# Supplementary Note: Sequential Edits to a Nanobody Against a Pseudomonas I78-Family Peptidase Inhibitor

## The starting design and how it sits

The target was a peptidase inhibitor I78 family protein from Pseudomonas; the sequence used may be one domain of it. The binder was a nanobody, a single antibody domain of 116 residues that reaches its target mainly through three loops, CDR1, CDR2 and CDR3. Every structure and every binding outcome described here was computed; none was measured at the bench.

Target sequence: MNMGVSNPDHSGEPPMSIEKTTGQAIETCGTAMTDTQVNEAMQSLIGKTYTDAIRDELKQTTGRPVTGPADIVTRELNPQRINLRTDAQGVISGVDFG

Starting binder sequence: QVQLVESGGGLVRTGGSLRLSCAASGSISKIQSVKWYRQAPGLQREWIATILRMGLALYASSVEGRFTGSRENEETVYLYLNNLEPEDTAVYYCEVRLINSRVSYWGQGTQVTVSS

Modelled complex:
């Protein structure tokens, strides 16, 4: 029987029961970022050279689909999808949603 | 068993600085990324920063320019809190994602108190 997380609510709130003084961690699902949080976070990336590693880490960090400048984008609108834009030199210049 | 050690909180005056640390230890202690949150009494938890595996840091607008995240090594991440204001008073938490893990791990939090 695995040590379970007793409060695995994924509504963006961490469990209040994670007060272990020994530093023992409690596993939870990752928290998805809102559009506002993503937009603020992406301002920190403006000016950095794009790499696929950045896209892949952002997928994990935001909990949302992320596309880079060379990725094939489906015709479907997806409000959760984060699309990274780059300039001609491959430097991240902005972010779009959809 | 993964263990997280948060440290660096304390009482400082307005304009002061603190360095928070979030360190993971255990059999697979390499950090993929760290998210920092804070929660003031009576308020919802606020995301404030994310430090990526490659060392880049992402910030909420409320702290950008004042807070700096850095990756010290594969096991430790720092969050430097500068020009602190009373509104920064909160419990600060780190949420750690380890390499090759689908889940996150939470620390117990460290108190930061900024007096006017």
């Amino acid at each position: 029987m695995n040590m379970g997380v007793s409060n695995p609510d994924h509504s963006g709130e961490p469990p209040m029961s994670i007060e272990k003084t020994t530093g023992q961690a409690i596993e939870t699902c990752g928290t998805a970022m809102t559009d506002t949080q993503v937009n603020e976070a992406m301002q920190s990336l403006i000016g950095k050279t794009y790499t696929d590693a950045i896209r892949d880490e952002l997928k994990q960090t935001t909990g949302r689909p992320v596309t880079g400048p060379a990725d094939i984008v489906t015709r479907e609108l997806n409000p959760q999808r984060i699309n990274l834009r780059t300039d001609a030199q491959g430097v991240i210049s902005g972010v779009d949603f959809g | 068993q993964v263990q997280l050690v948060e440290s660096g909180g304390g009482l400082v005056r307005t304009g002061g600085s603190l360095r928070l640390s979030c360190a993971a230890s255990g059999s697979i202690s390499k950090i993929q990324s760290v998210k920092w949150y804070r929660q003031a009494p009576g308020l919802q938890r606020e995301w404030i920063a994310t430090i990526l595996r490659m060392g880049l840091a992402l910030y909420a607008s409320s702290v950008e320019g004042r807070f700096t995240g850095s990756r010290e090594n594969e096991e430790t991440v720092y969050l430097y809190l500068n020009n602190l204001e009373p509104e920064d008073t909160a419990v600060y938490y780190c949420e750690v994602r380890l390499i090759n893990s689908r889940v996150s791990y939470w620390g117990q939090g460290t108190q930061v108190t900024v007096s006017s």

Residues are numbered sequentially along each chain as shown, not by an antibody numbering scheme.

In the starting model, CDR2 lay against the target's helices. Binder Leu56 packed on target Leu45 and Lys48, binder Leu58 packed on target Ala41, Ser44 and Leu45, and binder Leu52 packed on target Glu57 and Thr61. CDR1 contributed Lys35, whose side chain hydrogen-bonded to the backbone of target Thr31 and Thr61, and Gln32, which hydrogen-bonded to target Glu57. CDR3 ran beside a target strand: binder Ser104 paired backbone to backbone with target Thr28, while binder Val103 and Tyr105 packed on target Glu27. The framework residue Trp47 covered target Met33, Gln37 and Ala41.

Each variant below was built from the incumbent, meaning the best design so far, and compared with it. An edit was carried forward only if its variant replaced the incumbent.

## Arginine 53 to glycine

Arg53 sits in CDR2 of the binder. In the starting design, the first incumbent, its backbone hydrogen-bonded to target Glu57. The edit removed a long, positively charged side chain and left none in its place.

Against the target, the glycine variant was predicted to perform far worse than the incumbent, so arginine stayed. The model gave no reliable placement for glycine 53, and the contact with Glu57 could not be confirmed. One plausible reason is that glycine makes a loop more flexible, which could make this stretch of CDR2 harder to hold in place.

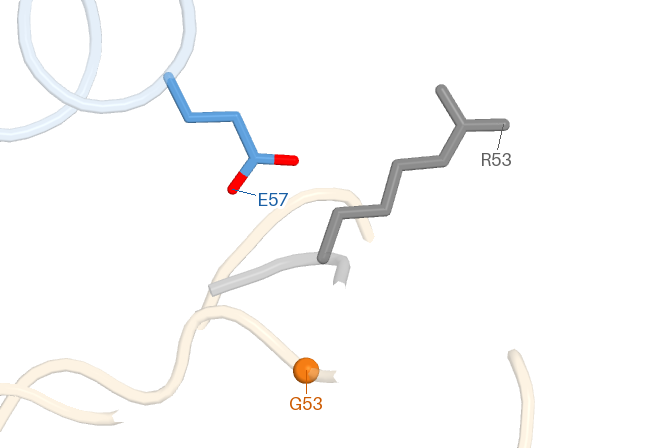
Arginine 53 to glycine near target Glu57, with the variant laid onto the earlier design's pose; the old side chain is gray, the new residue orange and the target blue. In every panel, a dashed line is a polar contact in that particular model; only those that persist from model to model count as bonds in the text.

## Leucine 56 to tryptophan

Leu56, also in CDR2, packed on target Leu45, in a helix, and on Lys48, in the loop that follows. The edit exchanged a medium-sized greasy side chain for a large aromatic one.

With tryptophan 56 in place, the target was predicted to be engaged better than by the incumbent, and this variant became the new incumbent. Trp56 kept the modelled contacts with Leu45 and Lys48 and added packing on target Ile54. Elsewhere, binder Arg97 gained packing on target Gln60, while binder Met54 lost its contacts with target Ala53 and Glu57. The likely benefit is size: a broader nonpolar surface can cover both Leu45 and Ile54.

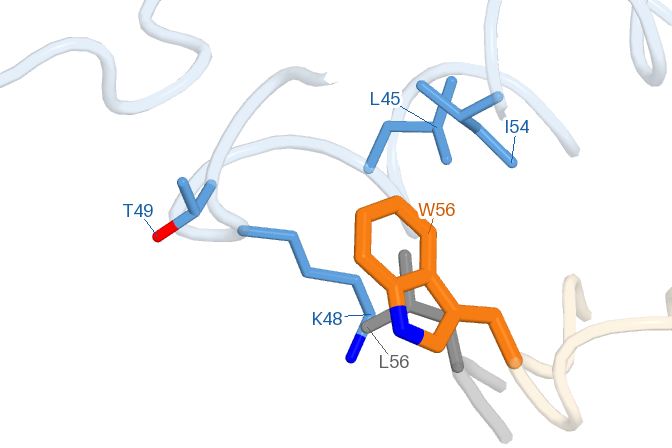
Leucine 56 to tryptophan, shown with target Leu45, Lys48, Thr49 and Ile54.

## Leucine 52 to phenylalanine with alanine 57 to proline

Both edits fell in CDR2. Leu52 packed on target Glu57 and Thr61, two helix residues, whereas Ala57 made only marginal contact with target Ser44. The first edit introduced a bulky aromatic ring, the second a rigid proline.

The pair was informative, because it was predicted to impair binding to the target severely. The incumbent was kept. Neither new residue could be placed against the target with confidence. A larger side chain at 52 or a stiffer backbone at 57 could each have disturbed the loop, and this variant alone cannot separate them.

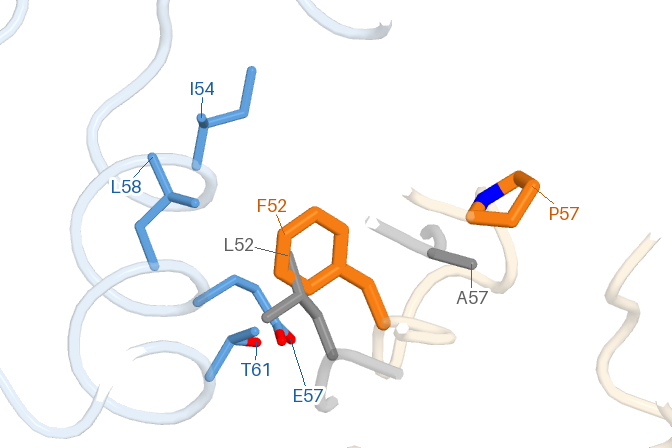
Leucine 52 to phenylalanine with alanine 57 to proline, shown with target Ile54, Glu57, Leu58 and Thr61.

## Valine 103 to arginine

Val103 lies in CDR3, where it packed on target Glu27, an acidic residue in a strand. The edit replaced a small nonpolar side chain with a long, positively charged one.

The edit was predicted to be roughly neutral for binding, and valine was retained. Arg103 still packed on Glu27 and also formed a salt bridge with it in the model. The charges are complementary, yet the added contact brought no clear predicted gain. One possible reason is that the new attraction was offset by the cost of stripping water from two charged groups.

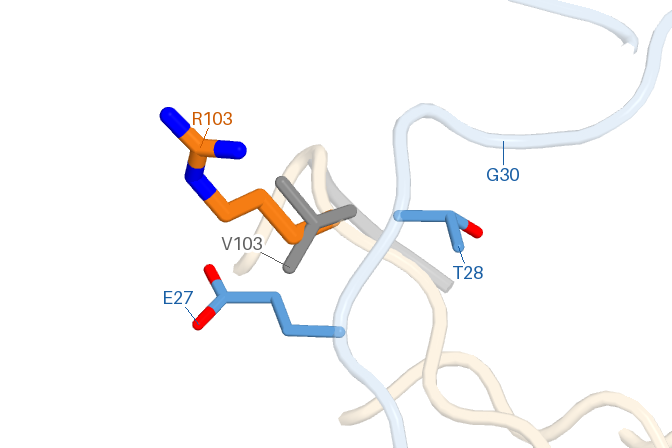
Valine 103 to arginine, shown with target Glu27, Thr28 and Gly30.

## Arginine 53 to lysine

This edit returned to CDR2 position 53, where the backbone of Arg53 hydrogen-bonded to target Glu57. Lysine preserved the positive charge and much of the length of the side chain.

Against the target, the lysine variant was predicted to perform about on par with the incumbent, which remained in place. The backbone hydrogen bond to Glu57 survived in the model. The pose shifted somewhat, and two contacts elsewhere disappeared: the hydrogen bond from binder Gln32 to Glu57 and the packing of binder Arg97 on target Gln60. Lysine's similarity to arginine in charge and length probably explains why the exchange was tolerated.

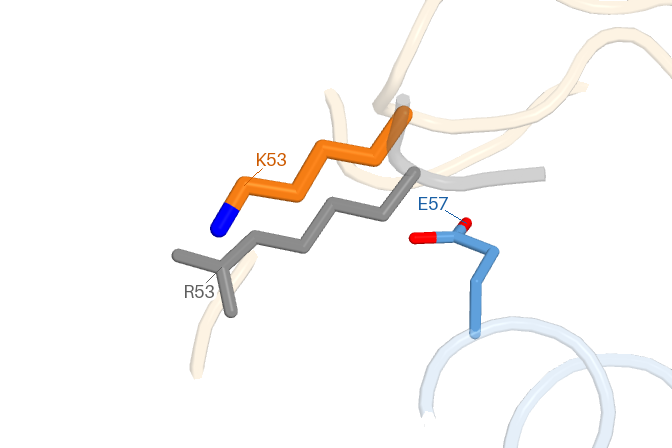
Arginine 53 to lysine, shown with target Glu57.

## Leucine 52 to phenylalanine

Here the phenylalanine edit was made alone, with Ala57 left untouched. As before, Leu52 packed on target Glu57 and Thr61.

With phenylalanine 52 in place, the target was predicted to be engaged far worse than by the incumbent, and leucine was kept. The model again offered no trustworthy position for the new side chain. Phenylalanine alone was therefore enough for a large predicted loss, with no need for the proline at 57. The ring is probably too bulky for the space that leucine occupies.

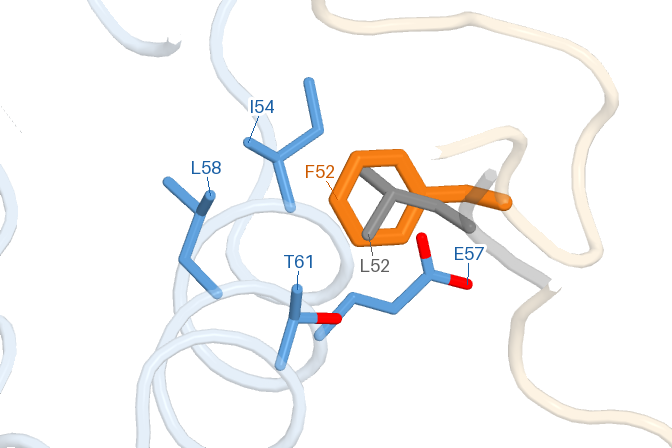
Leucine 52 to phenylalanine, shown with target Ile54, Glu57, Leu58 and Thr61.

## Arginine 53 to serine with leucine 58 to glutamine

Two CDR2 residues changed together. The backbone of Arg53 hydrogen-bonded to target Glu57, and the side chain of Leu58 packed on target Ala41, Ser44 and Leu45 along a helix. Serine shortened the first side chain, and glutamine made the second polar.

This combination was a useful test, because it was predicted to impair binding to the target severely. It was not carried forward. Neither replacement had a dependable modelled position. Glutamine is a poor match for the nonpolar surface of Ala41 and Leu45, which may have contributed, but the share owed to each edit is unknown.

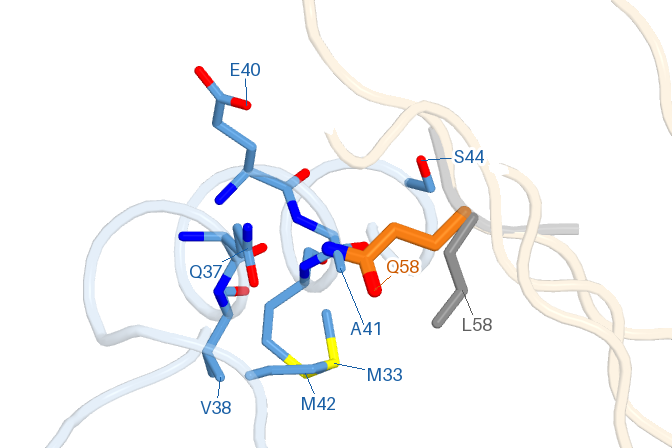
Leucine 58 to glutamine, with the variant laid onto the earlier design's pose, near target Met33, Gln37, Val38, Glu40, Ala41, Met42 and Ser44.

## Serine 33 to phenylalanine with serine 104 to threonine

These edits fell in different loops. Ser33, in CDR1, made only slight contact with target Glu57 and Thr61. Ser104, in CDR3, paired backbone to backbone with target Thr28. Phenylalanine brought a large aromatic ring, while threonine kept serine's hydroxyl and added a methyl group.

The pair was predicted to be favorable for binding, and both edits entered the new incumbent. In the model, Phe33 packed on Glu57, Gln60 and Thr61. Thr104 kept its backbone pairing, hydrogen-bonded to Thr28 and to the backbone of target Gly30, and packed on Gly30. As the pose shifted, Arg97 exchanged its packing on Gln60 for a hydrogen bond, and Gln32 lost its hydrogen bond to Glu57. Greater contact area at both sites probably helped, though the credit cannot be divided.

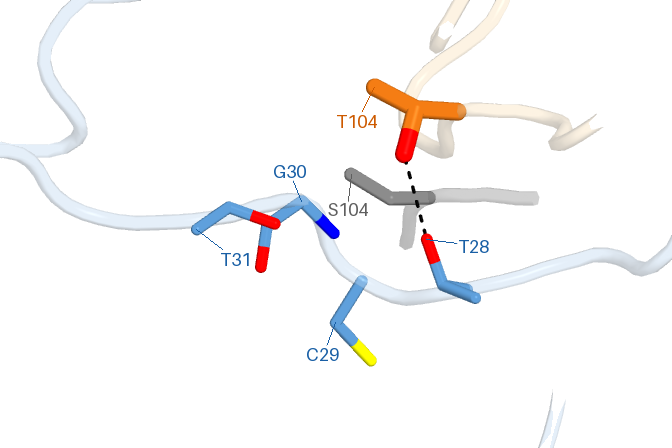
Serine 104 to threonine, shown with target Thr28, Cys29, Gly30 and Thr31.

## Valine 103 to lysine

Val103 in CDR3 still packed on target Glu27. Lysine, like the arginine tried earlier, placed a positive charge beside this acidic residue.

Against the target, the lysine variant was predicted to perform about as well as the incumbent, and valine stayed. Lys103 packed on Glu27, with no salt bridge in the model. The pose shifted, and the hydrogen bond from binder Arg97 to target Gln60 was lost. Packing on Glu27 was common to valine, arginine and lysine, which may be why the position tolerated all three.

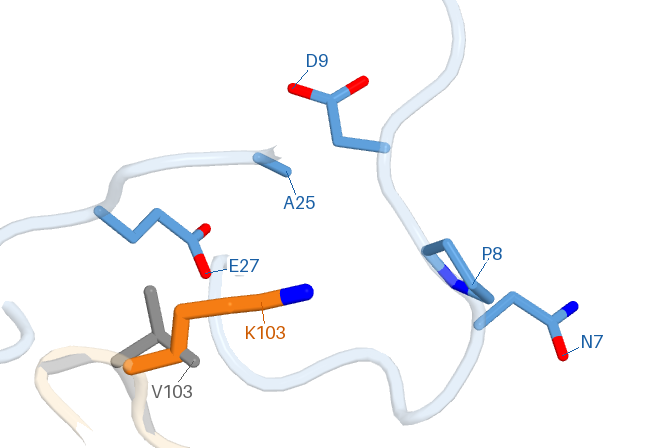
Valine 103 to lysine, with the old binder laid onto the new pose, near target Asn7, Pro8, Asp9, Ala25 and Glu27.

## Phenylalanine 33 to leucine with alanine 57 to phenylalanine

The first edit replaced the CDR1 ring that packed on target Glu57, Gln60 and Thr61 with a smaller, non-aromatic side chain. The second put a large ring at CDR2 position 57, where alanine only grazed target Ser44.

With both edits in place, the target was predicted to be engaged far worse than by the incumbent, so neither was kept. The model could not settle either residue at the interface. The loss of the ring at 33 and the added bulk at 57 are both possible causes, and nothing here tells them apart.

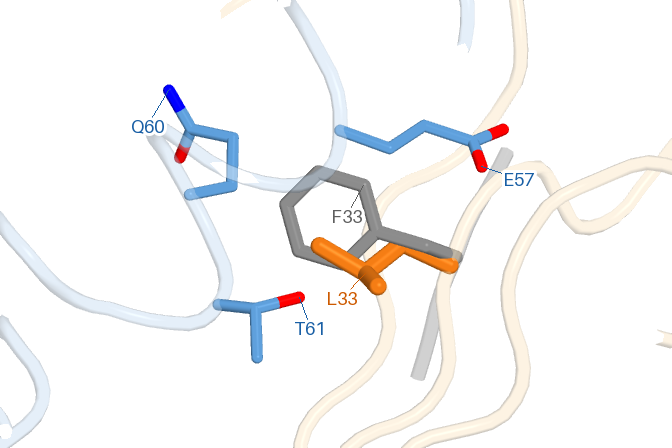
Phenylalanine 33 to leucine, shown with target Glu57, Gln60 and Thr61.

## Phenylalanine 33 to tyrosine

Phe33 packed on target Glu57, Gln60 and Thr61. Tyrosine retained the aromatic ring and added a hydroxyl group.

The edit was worth examining, because it was predicted to leave binding to the target about unchanged. Phenylalanine remained in the incumbent. Tyr33 packed on Gln60 and Thr61 but no longer on Glu57. With a shift in pose, binder Lys35 lost packing on target Met33, and Arg97 lost its hydrogen bond to Gln60. The shared aromatic ring is the likeliest reason for the similar result.

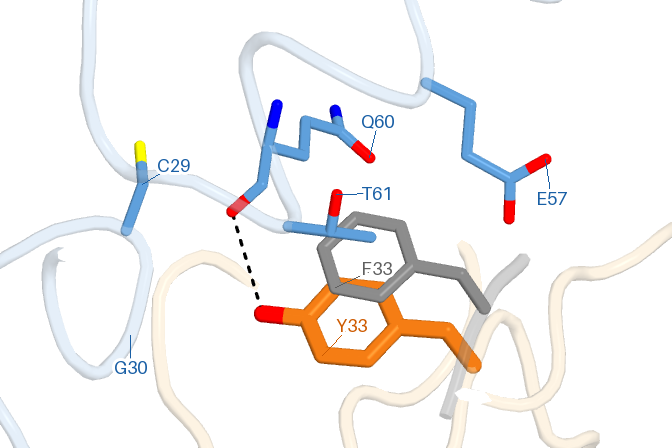
Phenylalanine 33 to tyrosine, shown with target Cys29, Gly30, Glu57, Gln60 and Thr61.

## Leucine 52 to asparagine with glutamate 95 to arginine

In the incumbent, CDR2 Leu52 packed on target Ile54 and Glu57. Glu95, at the start of CDR3, used its side chain to hydrogen-bond to target Thr31, at both its backbone and its side chain. Asparagine made the first site polar, and arginine reversed the charge at the second.

The pair was predicted to be strongly unfavorable for binding and was set aside. Neither new residue had a reliable modelled placement. Asparagine cannot supply leucine's greasy surface, and arginine may not replace glutamate's hydrogen bonds, but the two effects remain entangled.

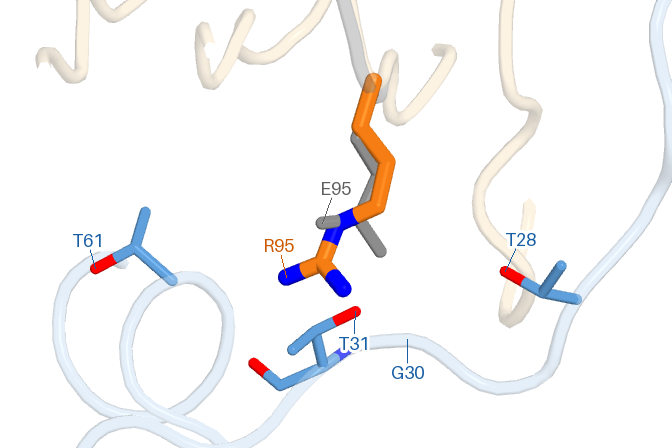
Glutamate 95 to arginine, with the variant laid onto the earlier design's pose, near target Thr28, Gly30, Thr31 and Thr61.

## Tyrosine 59 to leucine

Tyr59 sits at the end of CDR2, where its backbone hydrogen-bonded to target Ser44. The edit replaced a large aromatic side chain with a smaller aliphatic one.

Against the target, the leucine variant was predicted to perform better than the incumbent, and it took over that role. Leu59 kept the same backbone hydrogen bond to Ser44. The modelled changes lay elsewhere, along the binder's framework: Val2 packed on target Ala25, Ser7 packed on Lys20, and Gly8 paired backbone to backbone with Glu19, while Lys35 lost its packing on Met33. The contacts at 59 itself do not explain the gain, which may be linked to the shift in pose.

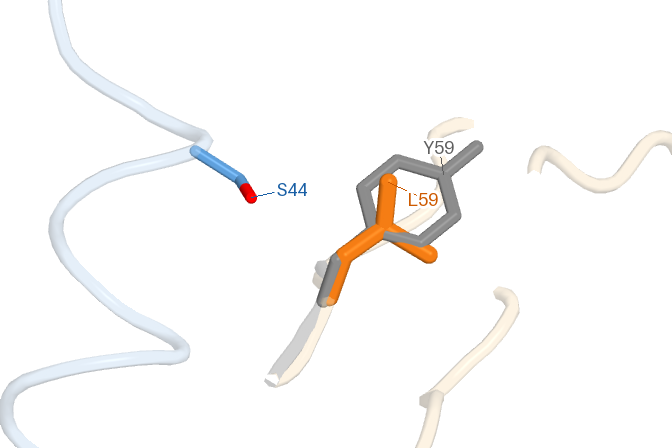
Tyrosine 59 to leucine near target Ser44, with the old binder laid onto the new pose.

## Glutamate 95 to isoleucine

Glu95 still hydrogen-bonded to the backbone and side chain of target Thr31. Isoleucine substituted a purely hydrocarbon side chain.

With isoleucine 95 in place, the target was predicted to be engaged worse than by the incumbent, and glutamate was retained. Ile95 had no steady contact with the target, and binder Thr104 lost its packing on Gly30. The probable reason is simple: isoleucine's side chain cannot form hydrogen bonds, so those to Thr31 were lost.

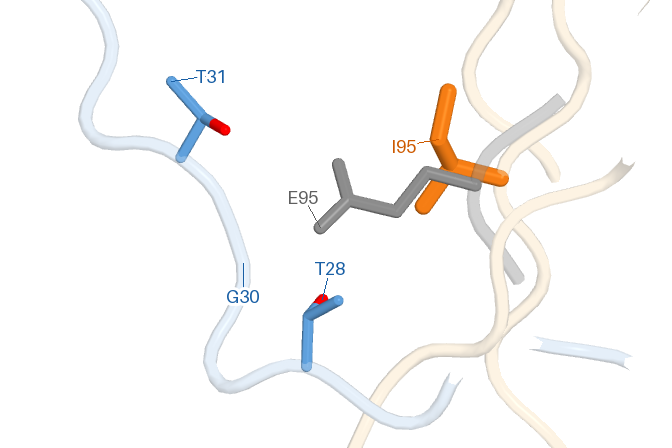
Glutamate 95 to isoleucine, shown with target Thr28, Gly30 and Thr31.

## Phenylalanine 33 to leucine with leucine 58 to arginine

Phe33 now packed on target Gln60 and Thr61, and Leu58 packed on target Ala41, Ser44 and Leu45. The edits removed the ring from CDR1 and put a long, charged side chain into the nonpolar CDR2 contact.

This pairing was instructive, because it was predicted to impair binding to the target severely. The incumbent stood. Neither residue found a convincing position in the model. Arginine's charge is a poor match for Ala41 and Leu45, but the loss of the ring at 33 could also have mattered.

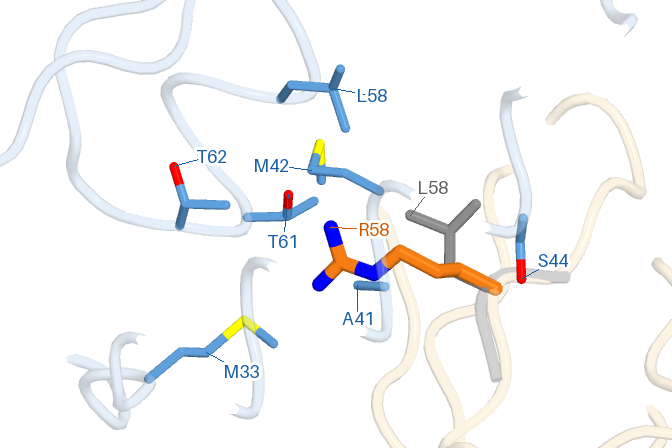
Leucine 58 to arginine, with the variant laid onto the earlier design's pose, near target Met33, Ala41, Met42, Ser44, Leu58, Thr61 and Thr62.

## Leucine 52 to valine with tyrosine 105 to threonine

Leu52 packed on target Glu57, and Tyr105, in CDR3, packed on target Ala25 and Glu27. Valine was a slightly shorter greasy residue, while threonine replaced a large ring with a small polar side chain.

The pair was predicted to be strongly unfavorable for binding and was not adopted. Val52 packed on Glu57 and Thr61, whereas Thr105 made no lasting contact. The pose moved, and binder Val2 and Leu4 lost their contacts with Ala25. The missing tyrosine surface is one plausible cause, but the effect of valine was not isolated.

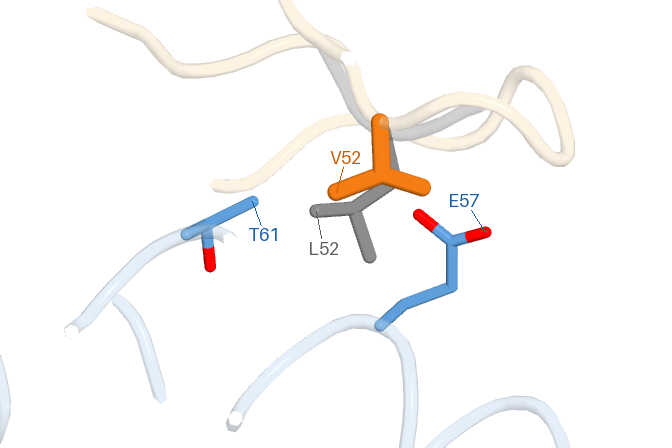
Leucine 52 to valine near target Glu57 and Thr61, with the old binder laid onto the new pose.

## Glutamate 95 to histidine

Glu95 held its hydrogen bonds to target Thr31. Histidine offered a ring that can form hydrogen bonds but differs from glutamate in shape and charge.

Against the target, the histidine variant was predicted to perform worse than the incumbent, and glutamate stayed. His95 packed on Gly30 and made no modelled hydrogen bond to Thr31. The pose shifted, and several framework contacts went with it: Val2 with Ala25, Val5 with Lys20, and Glu6 with Thr21. Losing the Thr31 hydrogen bonds probably contributed.

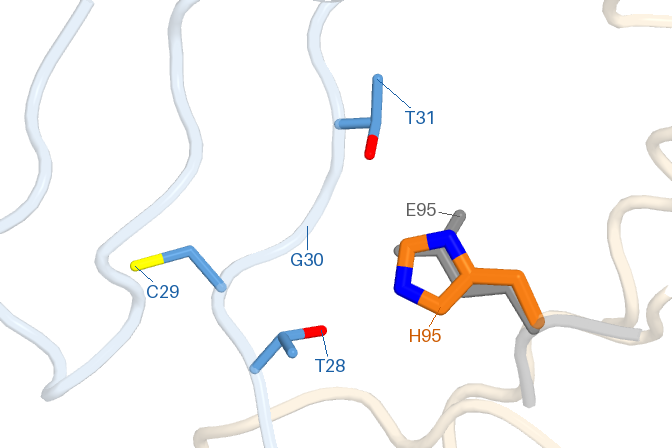
Glutamate 95 to histidine, with the old binder laid onto the new pose, near target Thr28, Cys29, Gly30 and Thr31.

## Leucine 52 to proline

Leu52 packed on target Glu57. Proline, though also nonpolar, restricts the backbone.

With proline 52 in place, the target was predicted to be engaged far worse than by the incumbent, and leucine was kept. Pro52 still touched Glu57, and Gln32 and Met54 gained contacts with that residue. However, Lys35 lost its hydrogen bond to the backbone of Thr31, and Tyr37 lost its packing on Thr31. Proline's rigidity may have disturbed the loop, since the local contact alone does not account for so large a drop.

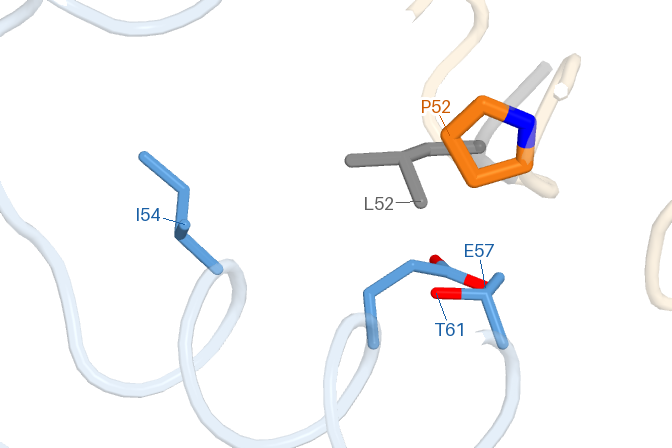
Leucine 52 to proline, shown with target Ile54, Glu57 and Thr61.

## The final design

The overall best was the variant that introduced leucine 59. It carried four changes from the start: phenylalanine 33, tryptophan 56, leucine 59 and threonine 104. It was predicted to bind far better than the starting design, and its modelled interface was confident.

Final binder sequence: QVQLVESGGGLVRTGGSLRLSCAASGSISKIQFVKWYRQAPGLQREWIATILRMGWALLASSVEGRFTGSRENEETVYLYLNNLEPEDTAVYYCEVRLINSRVTYWGQGTQVTVSS

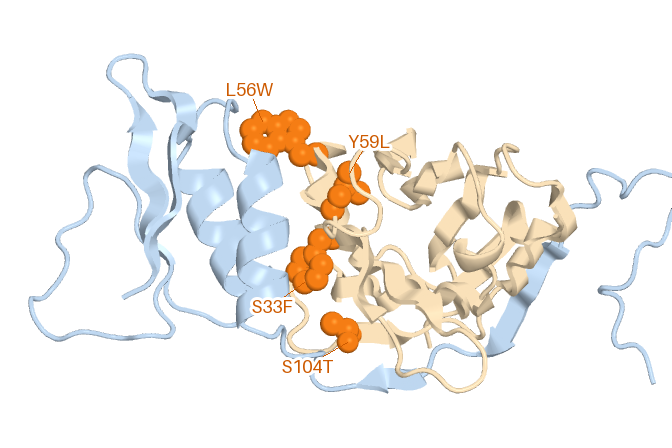
The whole final complex, with the target in pale blue, the binder in pale orange and the side chains that differ from the start as orange spheres.

## What this target wants from a binder

The predictions favor a greasy CDR2 against the target's helices. At 56, a large aromatic side chain suited the patch formed by Leu45, Lys48 and Ile54. At 52, leucine was best: phenylalanine and proline each caused large predicted losses alone, while asparagine and valine failed only in company with other edits. Leucine 58 also appears worth keeping against Ala41, Ser44 and Leu45, although glutamine and arginine were never tested there alone. At 53, lysine could stand in for arginine and glycine could not; serine was tried only in a losing pair. Leucine 59 was preferred to tyrosine, for reasons its own contacts do not reveal.

In CDR1, the predictions favor an aromatic residue at 33, beside Gln60 and Thr61. Phenylalanine and tyrosine were about equal, and leucine appeared only in losing pairs.

In CDR3, glutamate 95 merits protection for its hydrogen bonds to Thr31: isoleucine and histidine were both predicted to be worse, and arginine failed as part of a pair. Position 103 was permissive, accepting valine, arginine or lysine beside Glu27, so an added positive charge there promises little. Threonine 104 made good modelled contacts with Thr28 and Gly30, but its benefit was never separated from that of phenylalanine 33. Tyrosine 105 is best kept, with the caution that its only replacement came alongside a change at 52.

Overall, the predictions advise against bulk or rigidity at 52, against glycine at 53, and against giving up the hydrogen bonds made by 95. They also suggest caution with polar or charged side chains at 58, and with proline or phenylalanine at 57, where neither was tested alone.